Substitutions in a minibinder against ribosomal protein bL9

The target is bL9, a protein of the large ribosomal subunit of Erwinia tasmaniensis. Its binding site spans helices and loops and presents several positively charged side chains.

Target sequence: MQVILLDKVANLGSLGDQVNVKAGYARNFLVPQGKAVPATKKNVEFFETRRAELEAKVADVLAAAHARAEKINALGTVTLASKSGDEGKLFGSIGTRDIADAVTAAGVEVAKSEVRLPNGVLRTTGEHEVDFQVHSEVFAKLTVNIVAEA

Starting minibinder, 94 residues: SVERYRREIRELEAQIRVLEAKMKPINQVLDVLEAQQAAIKNSPDAKSPEGQAALDALEEKAEVLYKQNSVLYKQREAAKSRKEDVEQALDNAQ

Binder helix 1 meets target Arg27 with Leu30, Asp31 and Glu34, while helix 2 reaches target residues including Pro32, Lys42, Arg97, Lys112 and Arg123. All structures and binding effects here are computed, not measured. Each trial alters the parent sequence, the best design so far, and substitutions always refer to the binder.

Trial 1 introduces E34K, a large setback for predicted binding. Binder Glu34 forms a salt bridge with target Arg27, and lysine reverses its charge. Repulsion is a likely cause, although the variant cannot be placed reliably on the target.

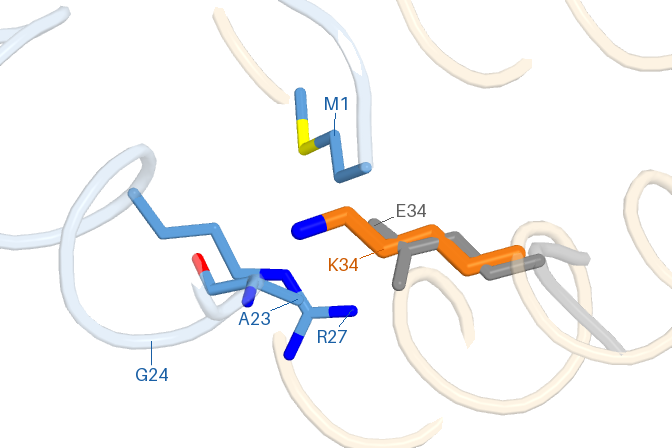
E34K laid onto the parent's pose near target Met1, Ala23, Gly24 and Arg27, with the old side chain gray, the new one orange and target residues blue. These views use one predicted model apiece and draw its polar contacts as dashes; some don't hold up in repeat predictions, and the text doesn't count them.

When S70F/D91T is modeled in trial 2, the complex is greatly destabilized. In the parent's helix 2, Ser70 rests against target Pro32 and Asp91 pairs with target Arg123. Phenylalanine may crowd the first site, and threonine removes the charge at the second, but the pose is uncertain and the effects cannot be separated.

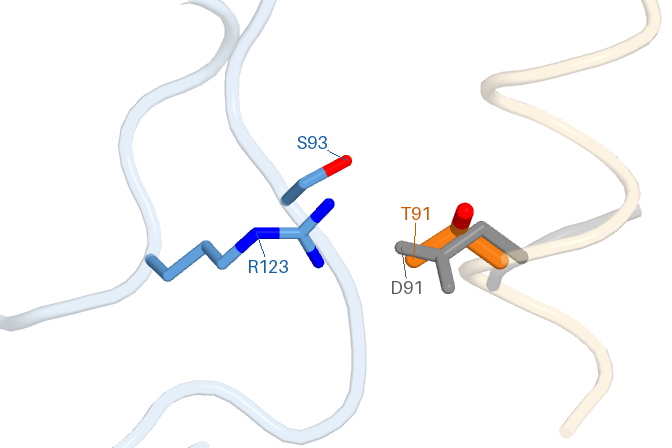
D91T beside target Ser93 and Arg123.

The N69E/Q88T variant of trial 3 is a weaker predicted binder than the parent sequence. Binder Asn69 hydrogen bonds to the target's Arg27 backbone and Asn28, and binder Gln88 to target Asp98. No dependable pose emerges, but losing either amide could matter: glutamate lacks a side-chain hydrogen bond donor, and threonine has less reach.

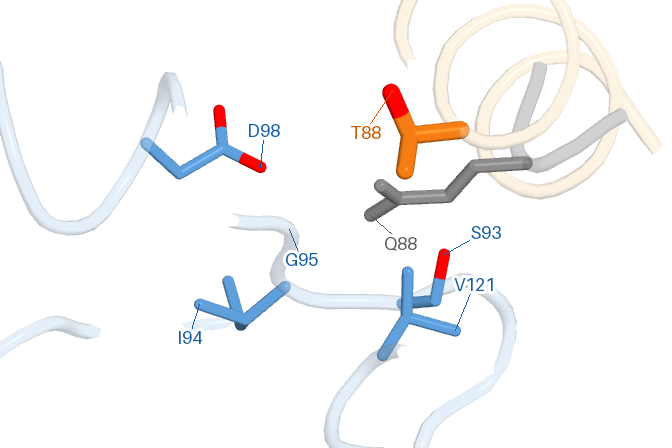
Q88T near target Ser93, Gly95 and Asp98.

Carrying P25A in trial 4, the binder is expected to attach more firmly. Neither residue at this helix 1 position holds a lasting target contact. Elsewhere, binder Asn27 settles against target Arg27, binder Tyr73 shifts its packing from target Asn28 to Gln33, and binder Asn69 loses its bond to Asn28. Proline disrupts helices and alanine favors them, so the benefit may come through helix shape. P25A is kept.

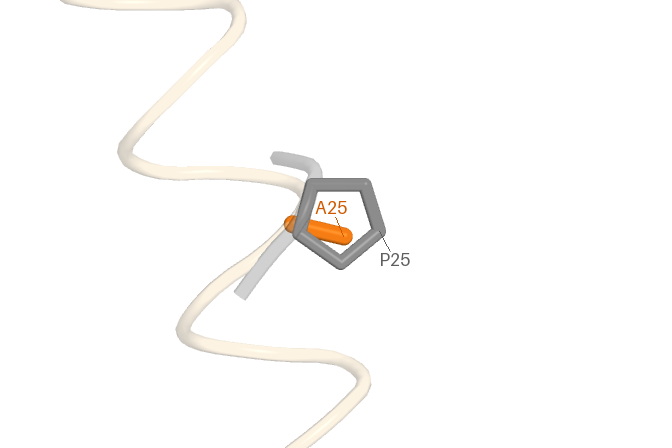
P25A, with no target residue near enough to draw.

In trial 5, the predicted consequence of E34M is weakened binding. The salt bridge to target Arg27 gives way to glancing contact with target Met1, Ala23 and Arg27, and binder Asp91 loses a hydrogen bond to target Ser93. A flexible hydrophobic chain seems a poor replacement for the charge.

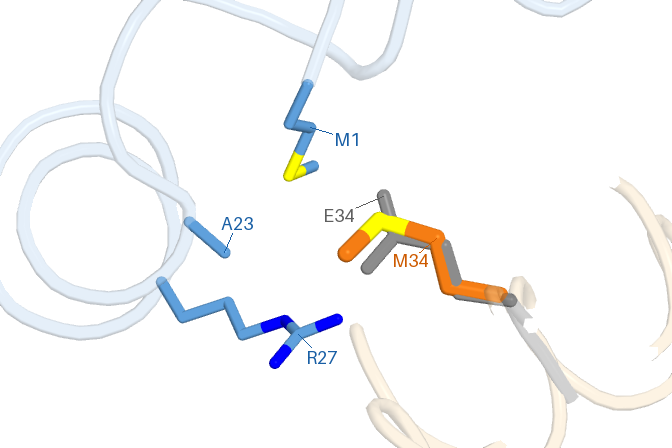
E34M beside target Met1, Ala23 and Arg27.

Introduced in trial 6, E34Q/D85A is a major setback for modeled binding. It neutralizes two acids: binder Glu34, paired with target Arg27, and Asp85 in helix 2, paired with target Arg97 and Lys112. The variant has no trustworthy pose, perhaps because two separate anchors go at once.

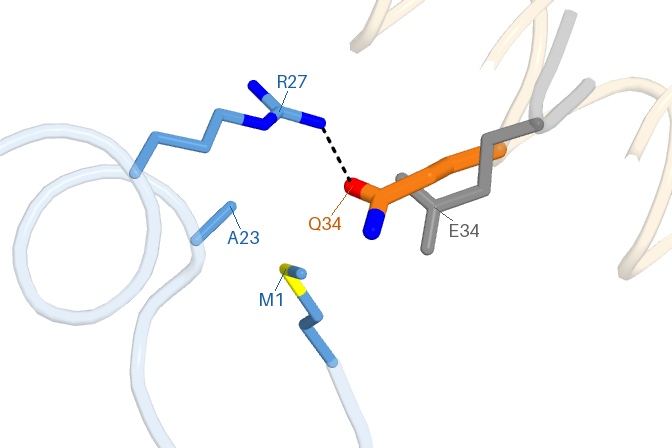
E34Q near target Met1, Ala23 and Arg27.

When S70T is modeled in trial 7, the complex is stabilized. In this parent, Ser70 only grazes target Val31 and Pro32. Threonine packs against Pro32, and binder Asn27 gains a backbone hydrogen bond with target Arg27. One extra methyl group plausibly fills a small gap, where the earlier phenylalanine may have been too large. S70T joins the parent sequence.

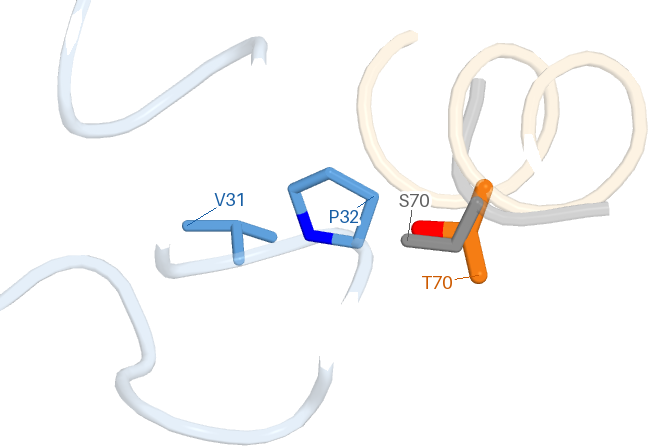
S70T beside target Val31 and Pro32.

The D85Y variant of trial 8 is predicted to bind far more weakly than its parent. Binder Asp85 lies against target Arg97 and forms salt bridges with both it and Lys112, whereas tyrosine merely brushes Arg97. Binder Ser81 also loses its backbone hydrogen bond to Lys112. A neutral ring apparently cannot replace a carboxylate shared between two positive groups.

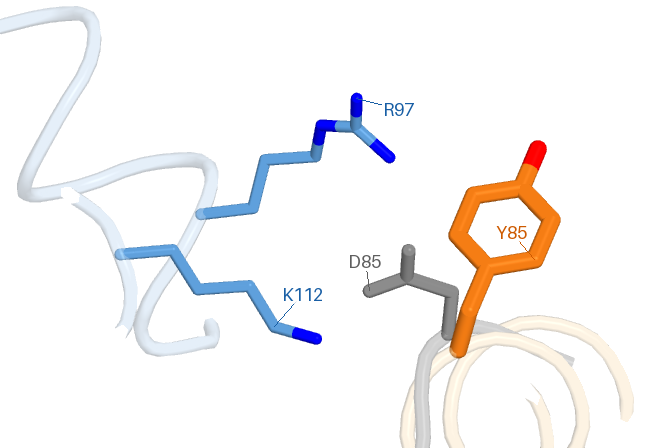
D85Y with target Arg97 and Lys112.

With N27M in trial 9, the binder is expected to hold on less firmly. Binder Asn27, in helix 1, packs against target Arg27, makes a backbone hydrogen bond with it and also bonds to target Asn28. Methionine keeps only the packing, suggesting that this position benefits from a polar group.

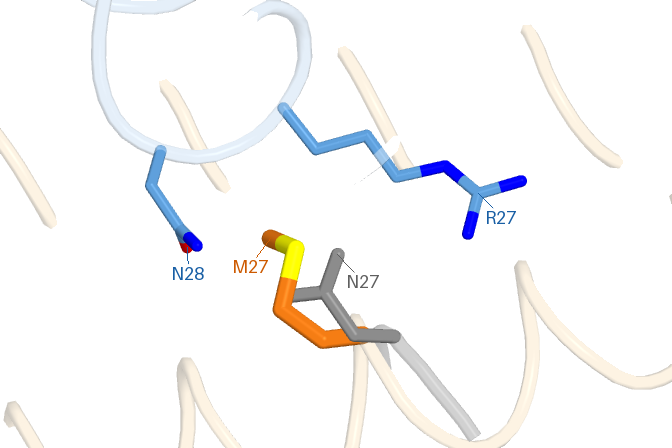
N27M beside target Arg27 and Asn28.

The computed consequence of L30V/D91T in trial 10 is weaker binding. Binder Val30 still touches target Arg27 but lacks the backbone hydrogen bond of Leu30, and Thr91 scarcely reaches target Arg123, the salt bridge partner of Asp91. Binder Asn27 gains a hydrogen bond to Arg27, apparently too little to compensate. Either substitution could be responsible.

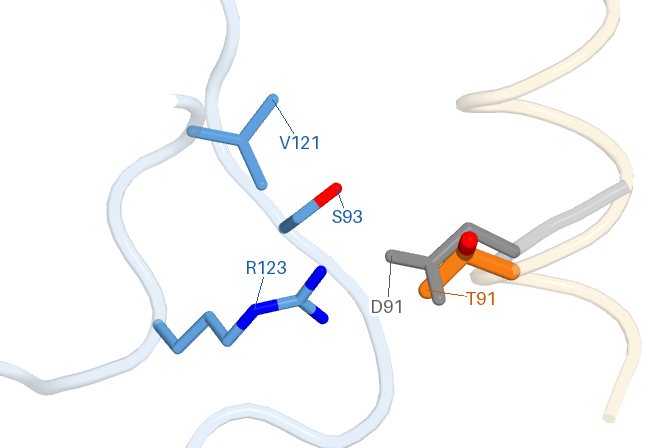
D91T near target Ser93, Val121 and Arg123.

Introduced in trial 11, N27D/Y66M improves predicted binding. Binder Asp27 trades the asparagine's contacts for a salt bridge, becoming another acid around target Arg27. In helix 2, Met66 retains the tyrosine's packing against target Met1, Arg27 and Pro38 and adds Val31. Charge pairing, a more adaptable side chain or both may help, and both substitutions are carried forward.

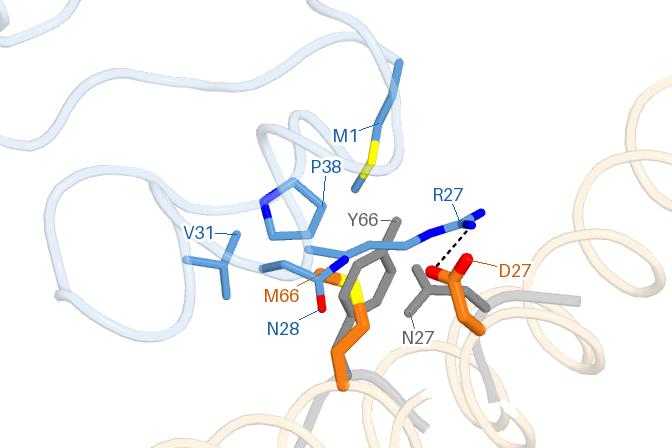
N27D/Y66M among target Met1, Arg27, Asn28, Val31 and Pro38.

Modeling D31W in trial 12 strongly destabilizes the complex. Binder Asp31, in helix 1, forms a salt bridge with target Arg27, while tryptophan leans on target Ala23 instead. That small hydrophobic contact seems not to repay the lost charge pair, even with other acids nearby.

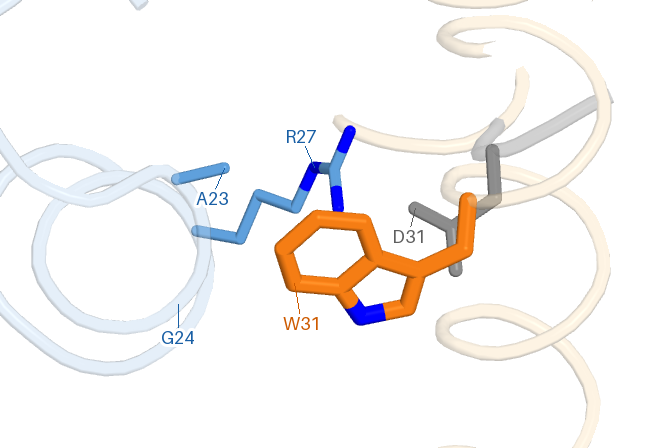
D31W near target Ala23, Gly24 and Arg27.

The D27N/A38K variant of trial 13 is about level with the parent sequence in predicted binding. Binder residue 27 exchanges its salt bridge with target Arg27 for a hydrogen bond to target Asn28, which binder Asn69 also bonds again. Position 38, in helix 1, makes no persistent contact either way. The polar interactions may roughly balance, and the parent sequence stays unchanged.

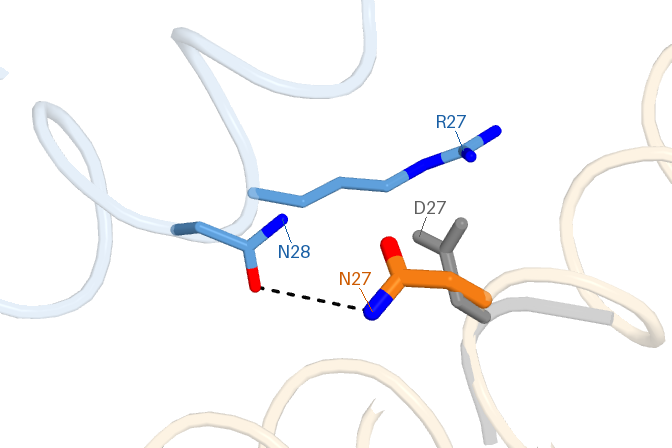
D27N beside target Arg27 and Asn28.

Carrying D85G in trial 14, the binder is predicted to attach less firmly. Glycine gives up the salt bridges to target Arg97 and Lys112, leaving only faint contact with the lysine. Binder Gln88 loses its bond to the target Ser93 backbone, though binder Asp27 gains a backbone bond to target Arg27. The missing charge probably matters, and glycine may also loosen the helix.

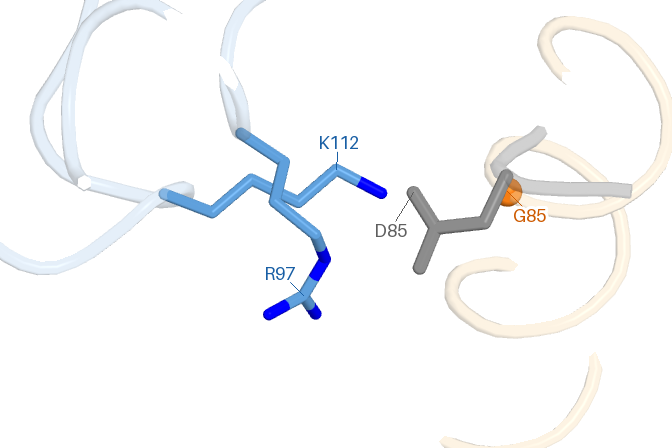
D85G with target Arg97 and Lys112.

In trial 15, the modeled consequence of L30Y/Q88E is greatly weakened binding. Tyr30 packs against target Arg27 as leucine does, but binder Asp31 and Glu34 lose their salt bridges to it. Glu88 replaces hydrogen bonds to the target's Ser93 backbone and Asp98 with a negative charge close to that aspartate. Both changes look unfavorable, despite a regained bond from binder Asn69 to target Asn28.

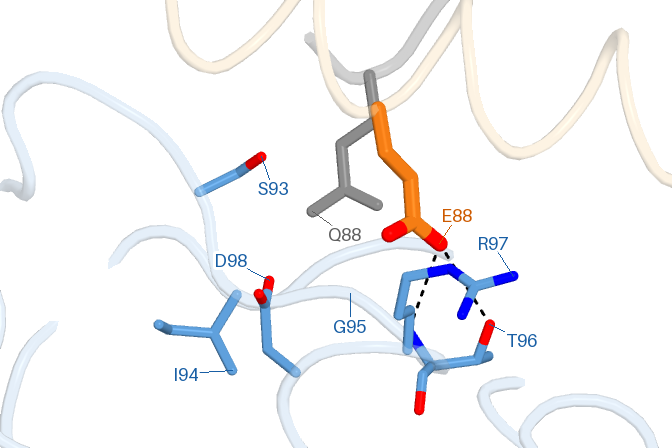
Q88E alongside target residues Ser93 to Asp98.

Introduced in trial 16, L30Y/E63A is a setback for predicted binding. Alanine removes the salt bridge from Glu63 in helix 2 to target Lys42. Tyr30 keeps contact with target Arg27, binder Asp27 gains packing there and binder Asn69 bonds to target Asn28, yet the bridges from binder Asp31 and Glu34 vanish again. Their loss in both L30Y variants suggests that the larger ring disturbs the acidic cluster, though its share of the outcome is not isolated.

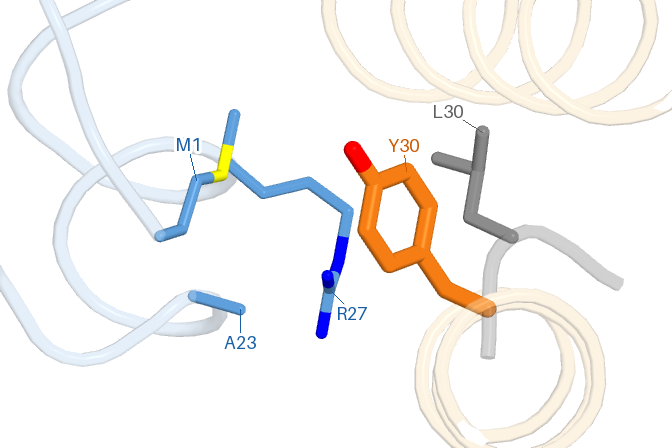
L30Y near target Met1, Ala23 and Arg27.

When M66Q/K83L is modeled in trial 17, the complex is stabilized. Binder Gln66 gives up methionine's contacts with target Met1 and Pro38, keeps those with Arg27 and Val31, and adds a hydrogen bond to the Arg27 backbone. Binder Asp27 gains a backbone bond to that arginine, and binder Asn69 bonds to target Asn28. Position 83 in helix 2 has no stable target contact before or after. The added bonds could explain the gain, but leucine may contribute indirectly through the helix. Both substitutions are kept.

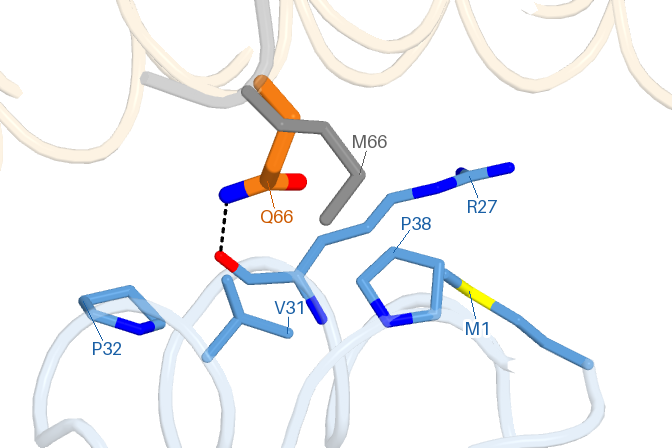
M66Q among target Met1, Arg27, Val31, Pro32 and Pro38.

The D85Y variant of trial 18 is a weaker predicted binder than the updated parent sequence. Tyrosine now lies against target Arg97, but the aspartate's salt bridges to target Arg97 and Lys112 are gone, as is the backbone bond from binder Ser81 to Lys112. As with glycine, the result points to a need for negative charge here.

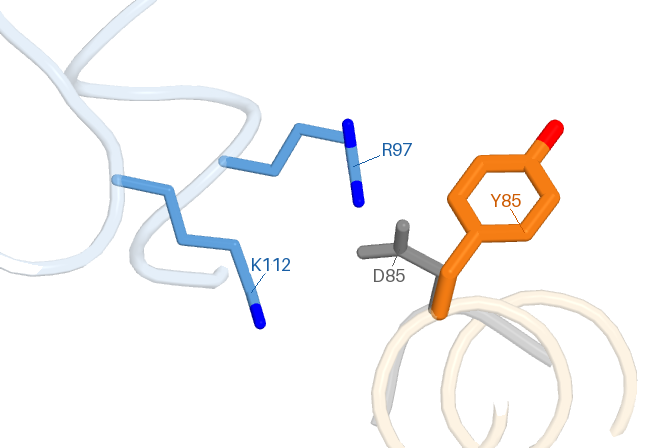
D85Y beside target Arg97 and Lys112.

The best design overall comes from trial 17. It carries P25A/N27D/Y66Q/S70T/K83L and is predicted to bind far better than the start, with a confidently modeled interface.

Final sequence: SVERYRREIRELEAQIRVLEAKMKAIDQVLDVLEAQQAAIKNSPDAKSPEGQAALDALEEKAEVLQKQNTVLYKQREAAKSRLEDVEQALDNAQ

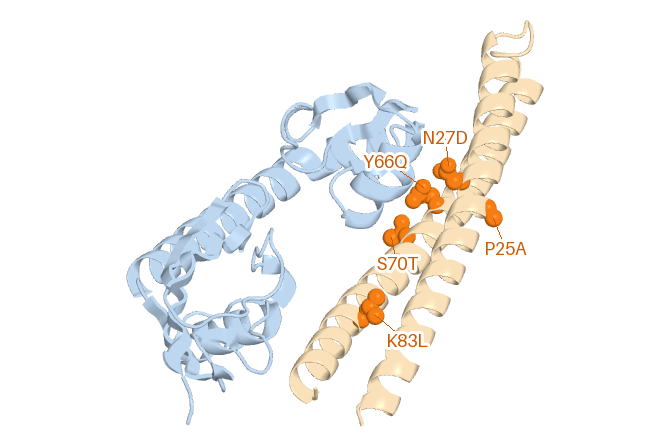
The final complex, with the target pale blue, the binder pale orange and side chains that differ from the start as orange spheres.

The predictions favor a binder that meets this target's positive charges with well-placed acids. The clearest cases are binder Asp31 and Glu34 at target Arg27, and binder Asp85 between target Arg97 and Lys112. Binder Glu63 and Asp91 pair with target Lys42 and Arg123, though their value is inferred only from double substitutions.

Around these anchors, the predictions favor a short polar residue at binder position 27, leucine at 30 and threonine at 70 against target Pro32. Amides at binder positions 66, 69 and 88 supply hydrogen bonds to the target backbone, and alanine is preferred to proline at 25, away from the interface. The predictions disfavor neutralizing or reversing the anchoring acids and, less certainly, placing aromatic rings at binder positions 30 or 70 or a negative charge beside target Asp98.